# Designing a minibinder for an Agrobacterium helix-turn-helix domain-containing protein

Target sequence: MMSDGSHDILGMLREIEAHYRAKGASSPQNEIADALGVNQSAVSKWLTKKVRPDRHAVKIMALYYQTTGNAVRLPLVQDRLPAEIKTLVEIARELGTDERASVVDYASSLLSKGS

Starting binder: SEVVEAVADFIEEPQEAAEEFDKKFKKSKSKEAMKKIIADELDLLLEMLDAIFVVEFELKENPSEELERLLNSLVELFQKMAEYFVERLKELNQ

Computed backbone of the complex, before any changes:
């Protein structure tokens, strides 16, 4: 059932789906779509092998690691990034896509005040 | 592995996008257009962090020289794009 080194992206999607179903989601595919910022039909087409995930593959893998409980804070990522970018990223991750334009406005405002 | 292939395919997009962001930004005639481009760049930076997260997790589970090279490439490209992002923010307020 669960075997290291035999995961594929579709298998990861099915495990994410099972995770949401176990938590009581009425539409696990909609939960996946919302988390990935895509239409539910795209998730359905991936799961039925009508369309390959392509550029969404990395986001699916990231969601998989986050939902399976294997994710930990990644000190290596934080150690390699400029401190100001780490702060901006942490704020942006808490926000939705629509709110990211507001992050740009805020960051720009802060930079103008320093000059 | 499928992780390596997916990340290797992904990394081509940020490399191409950096040139396109620069072209669009230089052609921008309003602060609204500049903000849109910067917001799109932020979105790509966040996607790159997802890729970095995946590769770092895979390295801990399955160490390999190939994954290490991908991680180094991703971090280097991310740092370069983050520098451009800050520069564009400064230009937005001029």
């Amino acid at each position: 059932m669960m075997s290291d080194g035999s995961h594929d992206i579709l298998g990861m999607l099915r495990e994410i789906e099972a995770h949401y179903r176990a938590k009581g989601a009425s539409s696990p595919q909609n939960e996946i779509a919302d988390a990935l910022g895509v239409n539910q039909s795209a998730v359905s087409k991936w799961l039925t092998k009508k369309v390959r995930p392509d550029r969404h593959a990395v986001k699916i893998m990231a969601l998989y690691y986050q939902t399976t409980g294997n994710a930990v804070r990644l000190p290596l990522v934080q150690d390699r990034l400029p401190a100001e970018i780490k702060t901006l990223v942490e704020i942006a991750r808490e926000l939705g896509t629509d709110e990211r334009a507001s992050v740009v406005d805020y960051a720009s405002s802060l930079l103008s005040k320093g000059s | 592995s499928e992780v390596v292939e997916a990340v290797a395919d992904f990394i081509e997009e940020p490399q191409e996008a950096a040139e396109e962001f620069d072209k669009k930004f230089k052609k921008s005639k309003s602060k609204e257009a500049m903000k849109k481009i910067i917001a799109d760049e932020l979105d790509l930076l966040l996607e790159m962090l997802d890729a970095i997260f995946v590769v770092e997790f895979e390295l801990k589970e399955n160490p390999s020289e190939e994954l290490e090279r991908l991680l180094n490439s991703l971090v280097e490209l991310f740092q370069k794009m983050a520098e451009y992002f800050v520069e564009r923010l400064k230009e937005l307020n001029q």

All structures here are computed, and every effect on binding is inferred from how the modelled interface is rated, with nothing measured.

## Helix 3 and its flanking helices

Round 1, D43T/F53S/E58L, is predicted to be harmless, and the starting binder remains the parent. T43 trades a salt bridge to target R100 for a hydrogen bond. S53 keeps target L74 but gives up the ring's contacts with A62, Y65, Q66 and A71, and L58 cannot hydrogen-bond to target Y65. The contacts do not explain why these losses cost so little.

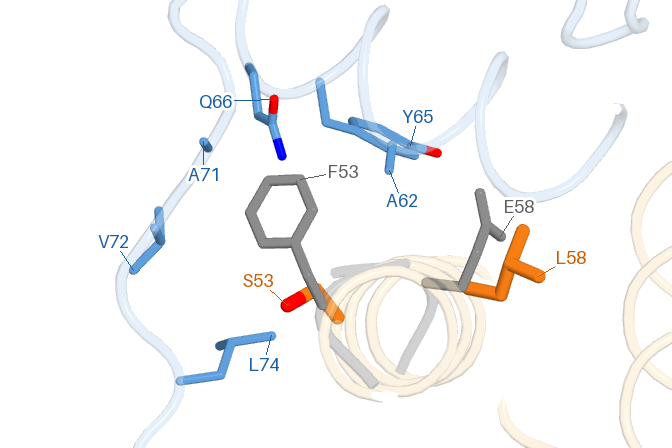
F53S and E58L near target A62, Y65, Q66 and L74, with old side chains gray, new ones orange and target residues blue. In every panel, a dashed line is a polar contact in that particular model; the discussion ignores those that don't recur across predictions.

In round 2, V3P/A39V/L49E/F57Y ranks higher and becomes the parent. V39 reaches target A101 and V104, which alanine only grazed. E49 exchanges a nonpolar contact with target V89 for a salt bridge to R93, while binder D50 gains one to target R73. P3 stays against target M61, and Y57 against Y65 and A71. Better filling and charge pairing may both contribute.

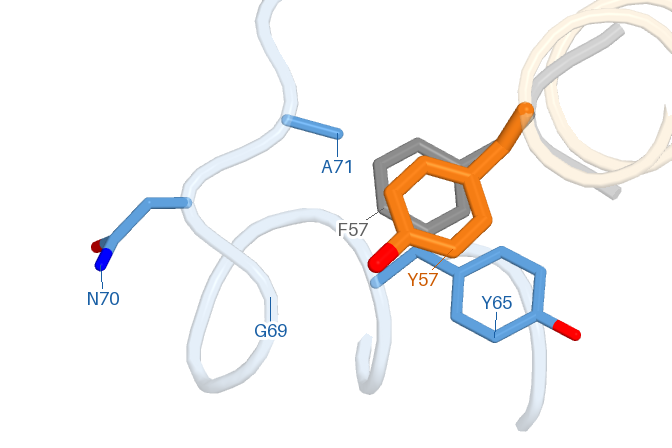
F57Y beside target Y65, N70 and A71.

Round 3, L46K/A51F/L92D, ranks far lower and is dropped, with no reliable model of the complex. The parent's L46 sits among target V89, A92, R93 and R100, a partly nonpolar, positively charged site that probably suits lysine poorly. The added bulk of F51 or charge of D92 could also matter.

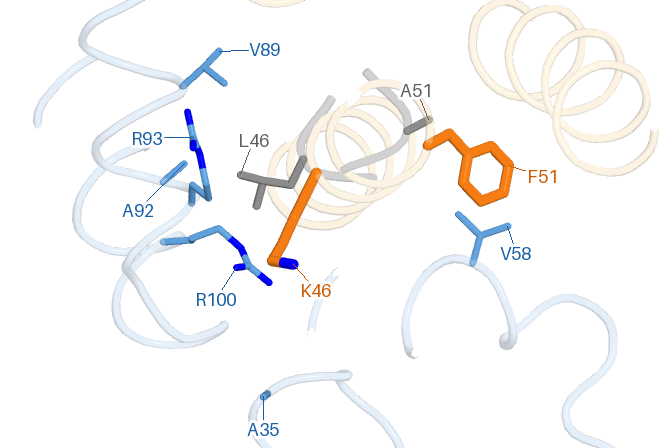
L46K and A51F with target V58, V89, A92, R93 and R100.

V39T/L42F/L71K/L89I makes little predicted difference in round 4, so the parent stays. F42 extends beyond target A92 to L88, V103 and V104, but T39 loses target V104 and I89 loses target S108. Position 71 has no lasting contact in either form. The gains and losses may cancel.

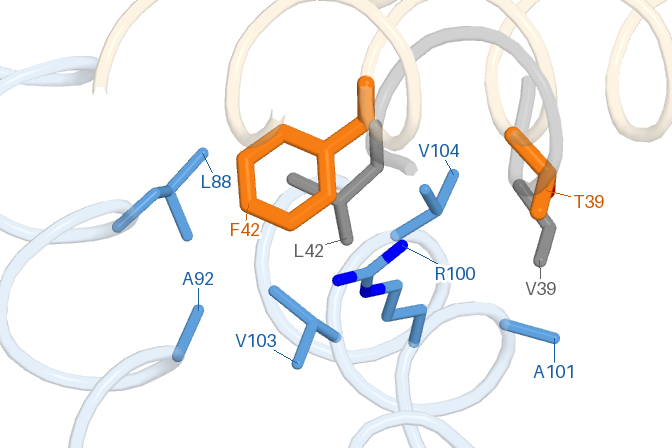
L42F and V39T among target L88, A92, A101, V103 and V104.

## Helix 4 and the loop around target R80

Round 5, E61K/Q79N/E83D, is predicted to be helpful and is carried forward. N79 rests against target R80, which glutamine hardly reached, and D83 forms a salt bridge with the same arginine where glutamate had no stable partner. K61, like the glutamate before it, stays clear of the target. The shorter side chains appear to fit R80 better, though neither is tested alone.

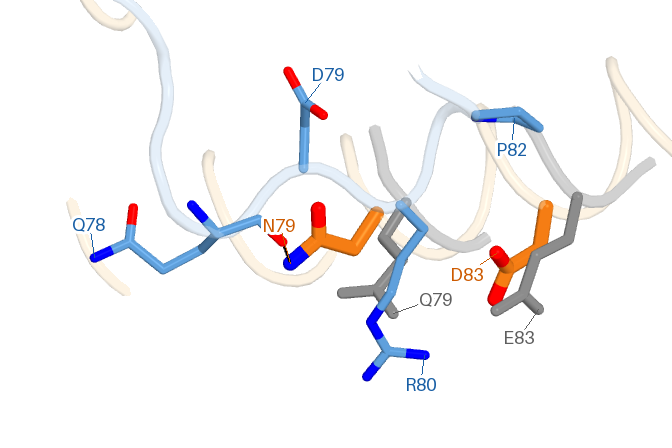
Q79N and E83D beside target R80 and its neighbours.

F78Y alone ranks higher in round 6 and joins the parent. Both rings lie against target L76. The added hydroxyl may suit the polar surroundings of this loop, but no new contact accounts for the gain.

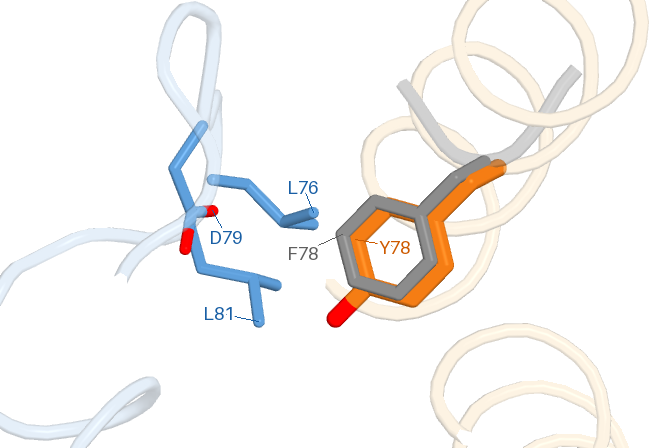
F78Y with target L76, D79 and L81.

## The target helix carrying R100 and D105

Round 7 brings K31Y/D43T/E58L, which ranks higher and becomes the parent. Y31 hydrogen-bonds to target D105, where lysine had no lasting contact. As in round 1, T43 hydrogen-bonds to target R100 in place of a salt bridge, and L58 gives up the hydrogen bond to target Y65. Y31 is a plausible source of the gain, but F53S may have masked a benefit from the other two in that earlier round.

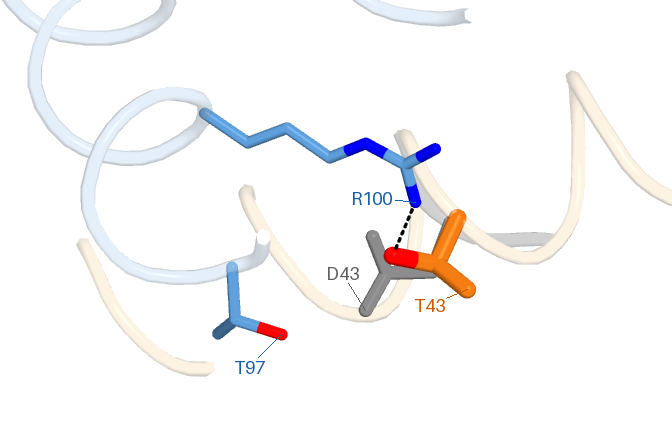
D43T beside target T97 and R100.

K24E/Y84D/L92K, in round 8, is predicted to be very harmful and is discarded. K92 leaves target S108 for a salt bridge to D105, while binder K35 loses target V104 and binder L42 loses target A92 and R100. Neither position 24 nor 84 holds a contact with the target, though replacing tyrosine with aspartate could unsettle the binder's own helix 4.

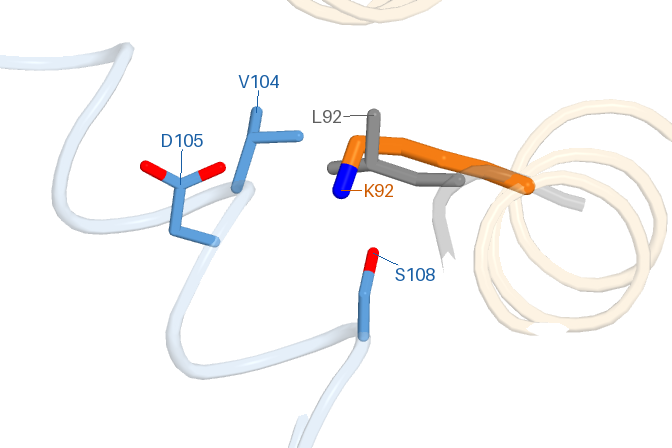
L92K near target V104, D105 and S108.

Round 9, E56Q/M81L/L92K, ranks lower, and the parent is kept. Q56 only brushes target L74, and L81 of the binder makes no lasting contact. K92 again pairs with target D105, and binder K35 again loses target V104. The two lysines may compete for one aspartate, while the steeper fall in round 8 suggests a further cost from its other replacements.

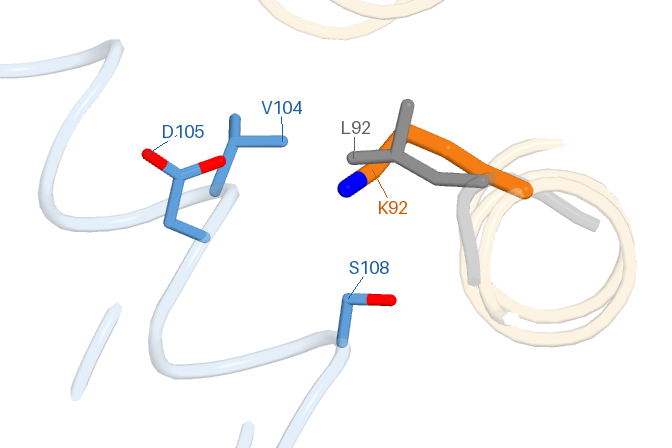
L92K with target D105, flanked by V104 and S108.

## Helix 1 and the nonpolar contacts of helices 3 and 4

In round 10, A6M/F10V/E47W/A82L ranks far lower and is set aside. M6 gains target I9 and M61, but binder E2 and P3 lose those residues, respectively. V10 scarcely reaches target V58, which W47 now contacts, and L82 keeps alanine's contact with target L81. The redistributed bulk may prevent helix 1 from seating as before.

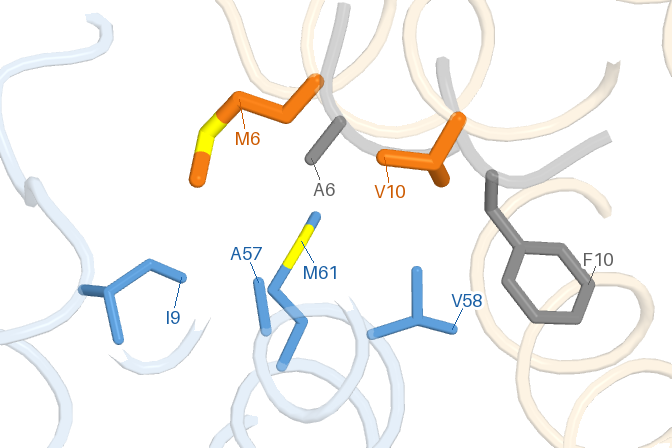
A6M and F10V facing target I9, A57, V58 and M61.

A6D/K35R/Y78N/L89G is predicted to be very harmful in round 11, yields no dependable complex and is not kept. Glycine removes the leucine side chain that lay against target V104, A107, S108 and L111, and N78 lacks the ring that covered target L76. D6 brings charge near target V58 and M61, and R35 alters a partner of target D105. Any of these could contribute.

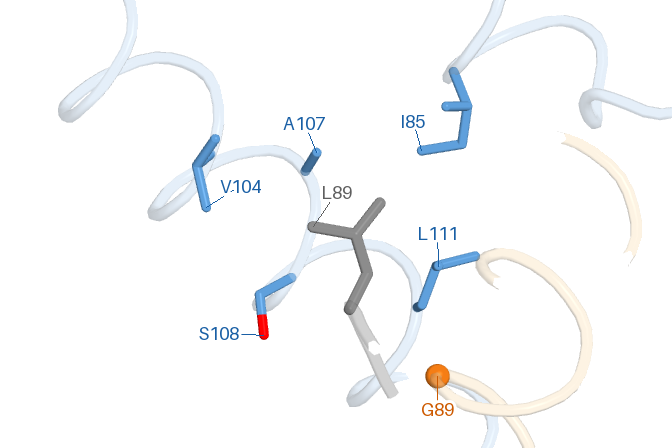
L89G, laid onto the parent's pose, with target V104, A107, S108 and L111.

Round 12, F10L/E49D/L58A, ranks lower and leaves the parent in place. D49 forms salt bridges with target R73 and R93 but also comes close to target E90, a like charge. L10 has less hold on target V58 than phenylalanine, and A58 loses a faint contact with target Y65. Repulsion and reduced nonpolar contact may outweigh the extra pairing.

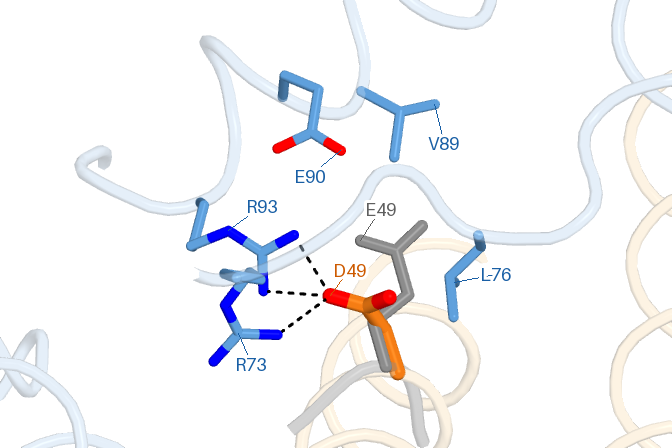
E49D among target R73, E90 and R93.

With A6G/V54L/F85Y, round 13 ranks far lower and is dropped. The binder shifts on the target: L54 meets target L81 instead of valine's M61, A62 and Y65, and Y85 loses target I85. G6 makes no lasting contact, and binder E2 leaves target D8 and I9. Leucine may be too large for valine's site, and glycine may weaken helix 1.

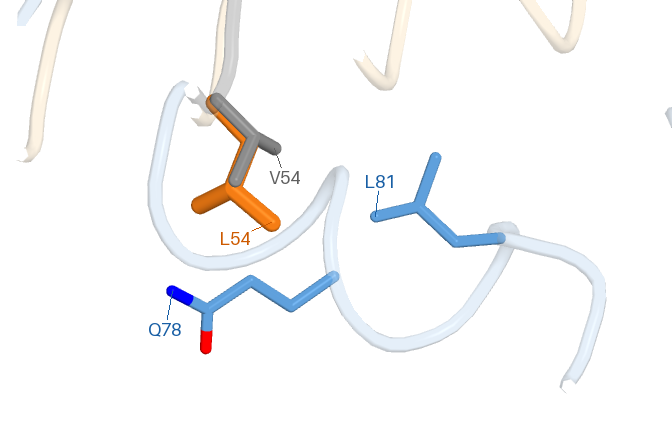
V54L near target Q78 and L81, with the parent laid onto the variant's pose.

Round 14, F10V/E49L/A82D, is predicted to be very harmful and is rejected, as the complex cannot be modelled with confidence. L49 cannot keep the salt bridge to target R93, V10 shortens the side chain facing target V58, and D82 puts a charge where alanine met target L81. The starting binder did dock with L49, so that replacement alone seems an unlikely explanation.

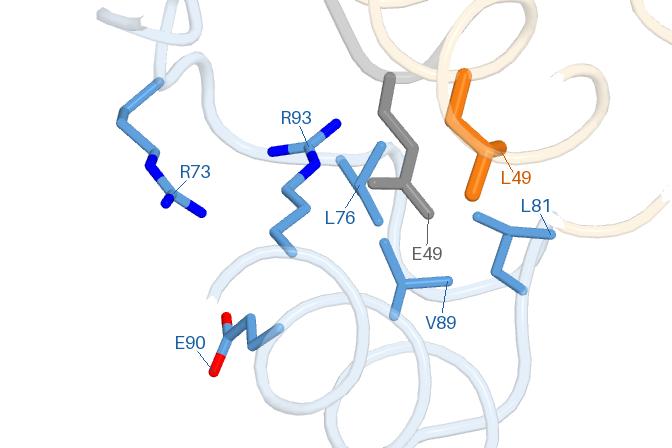
E49L with target R73, V89, E90 and R93.

L46M/E47L/L89M ranks far lower in round 15, and the parent stands. M46 keeps leucine's partners and adds target R100, M89 loses target V104, and L47 gives up faint contacts with target R55 and V58. The binder also shifts, taking its E2 away from target D8 and I9. The overall placement may matter more than these modest local changes.

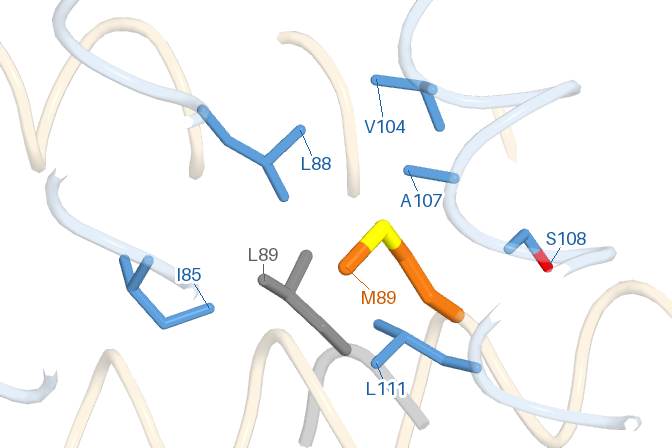
L89M beside target V104, A107, S108 and L111.

## The edges of the interface

In round 16, E2Q/Y31Q/N79F is predicted to be very harmful and is not adopted. Q2 removes a like charge near target D8, yet only skims H7 and D8 and loses I9. Q31 lacks tyrosine's hydrogen bond to target D105. F79 keeps target R80 and adds V77, apparently without making up for those losses.

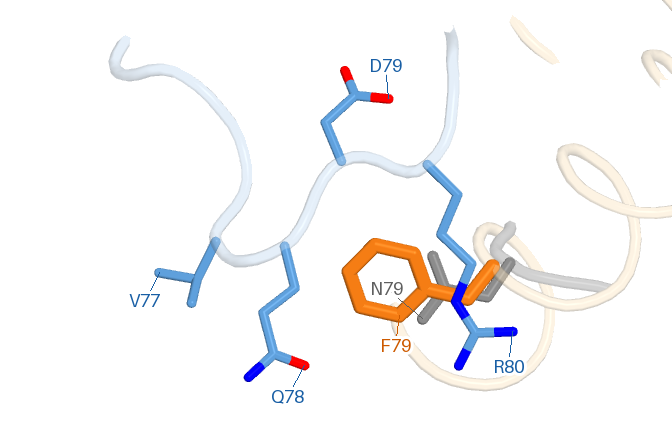
N79F beside target V77 and R80.

Round 17, V7I/A51E/Y57V/L89M, ranks far lower and is discarded. V57 keeps target Y65 but loses A71, and E51 presses a charge against nonpolar target V58. I7 loses light contacts with target V58 and M61, and binder E2 leaves target D8 and I9. M89 retains all of leucine's partners here, so the trouble may lie with the other replacements.

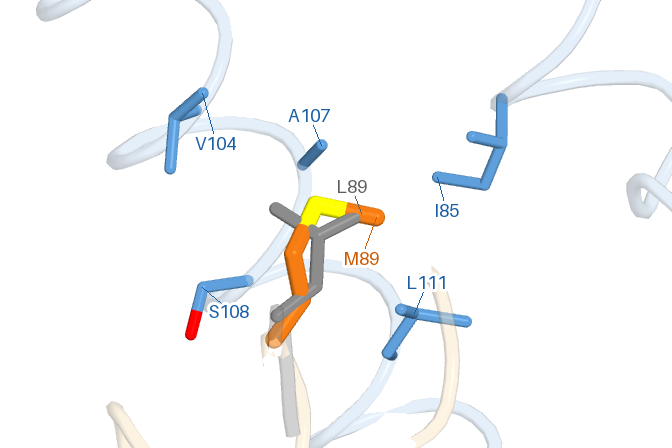
L89M with target I85, V104, A107, S108 and L111.

## What this target wants from a binder

The best design is the parent from round 7, which combines the replacements of rounds 2, 5, 6 and 7. It ranks far higher than the starting binder, with a confidently predicted interface.

Final binder: SEPVEAVADFIEEPQEAAEEFDKKFKKSKSYEAMKKIIVDELTLLLEMEDAIFVVEYLLKKNPSEELERLLNSLVELYNKMADYFVERLKELNQ

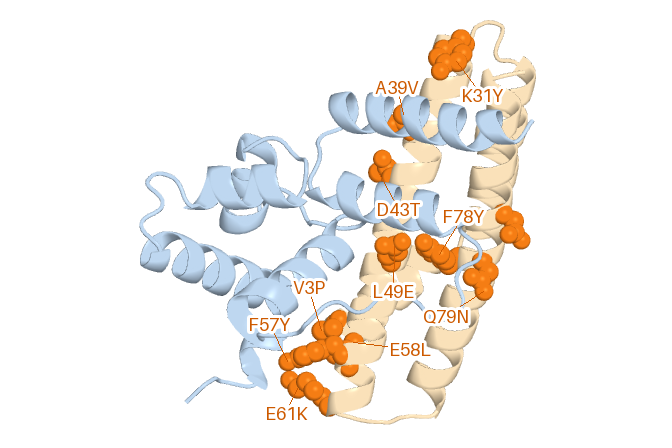
The final complex, target pale blue and binder pale orange, with side chains that differ from the start as orange spheres.

The predictions favor a nonpolar face on binder helix 3: V39, L42 and L46 against target V89, A92 and V104, and compact V54 with aromatic F53 and Y57 around target Y65. On helix 4 they favor tyrosine at 78 against target L76, small A82 against target L81, F85 against target I85, and L89 against target A107 and L111. Helix 1 fares best with F10 on target V58 and its tip beside target I9 and M61.

Around these, the favored polar contacts are binder E49 and D50 with target R93 and R73, binder N79 and D83 with target R80, and binder Y31 and K35 with target D105. Variants carrying serine at 53, phenylalanine at 42 or isoleucine at 89 rank level with their parents, suggesting some latitude.

The predictions disfavor charges at binder positions 46, 51 and 82, lysine at 92, smaller side chains at 10, and changes that dislodge helix 1. A new salt bridge does not ensure a higher rank. Only F78Y is tested alone, so the other preferences are inferences from combined replacements.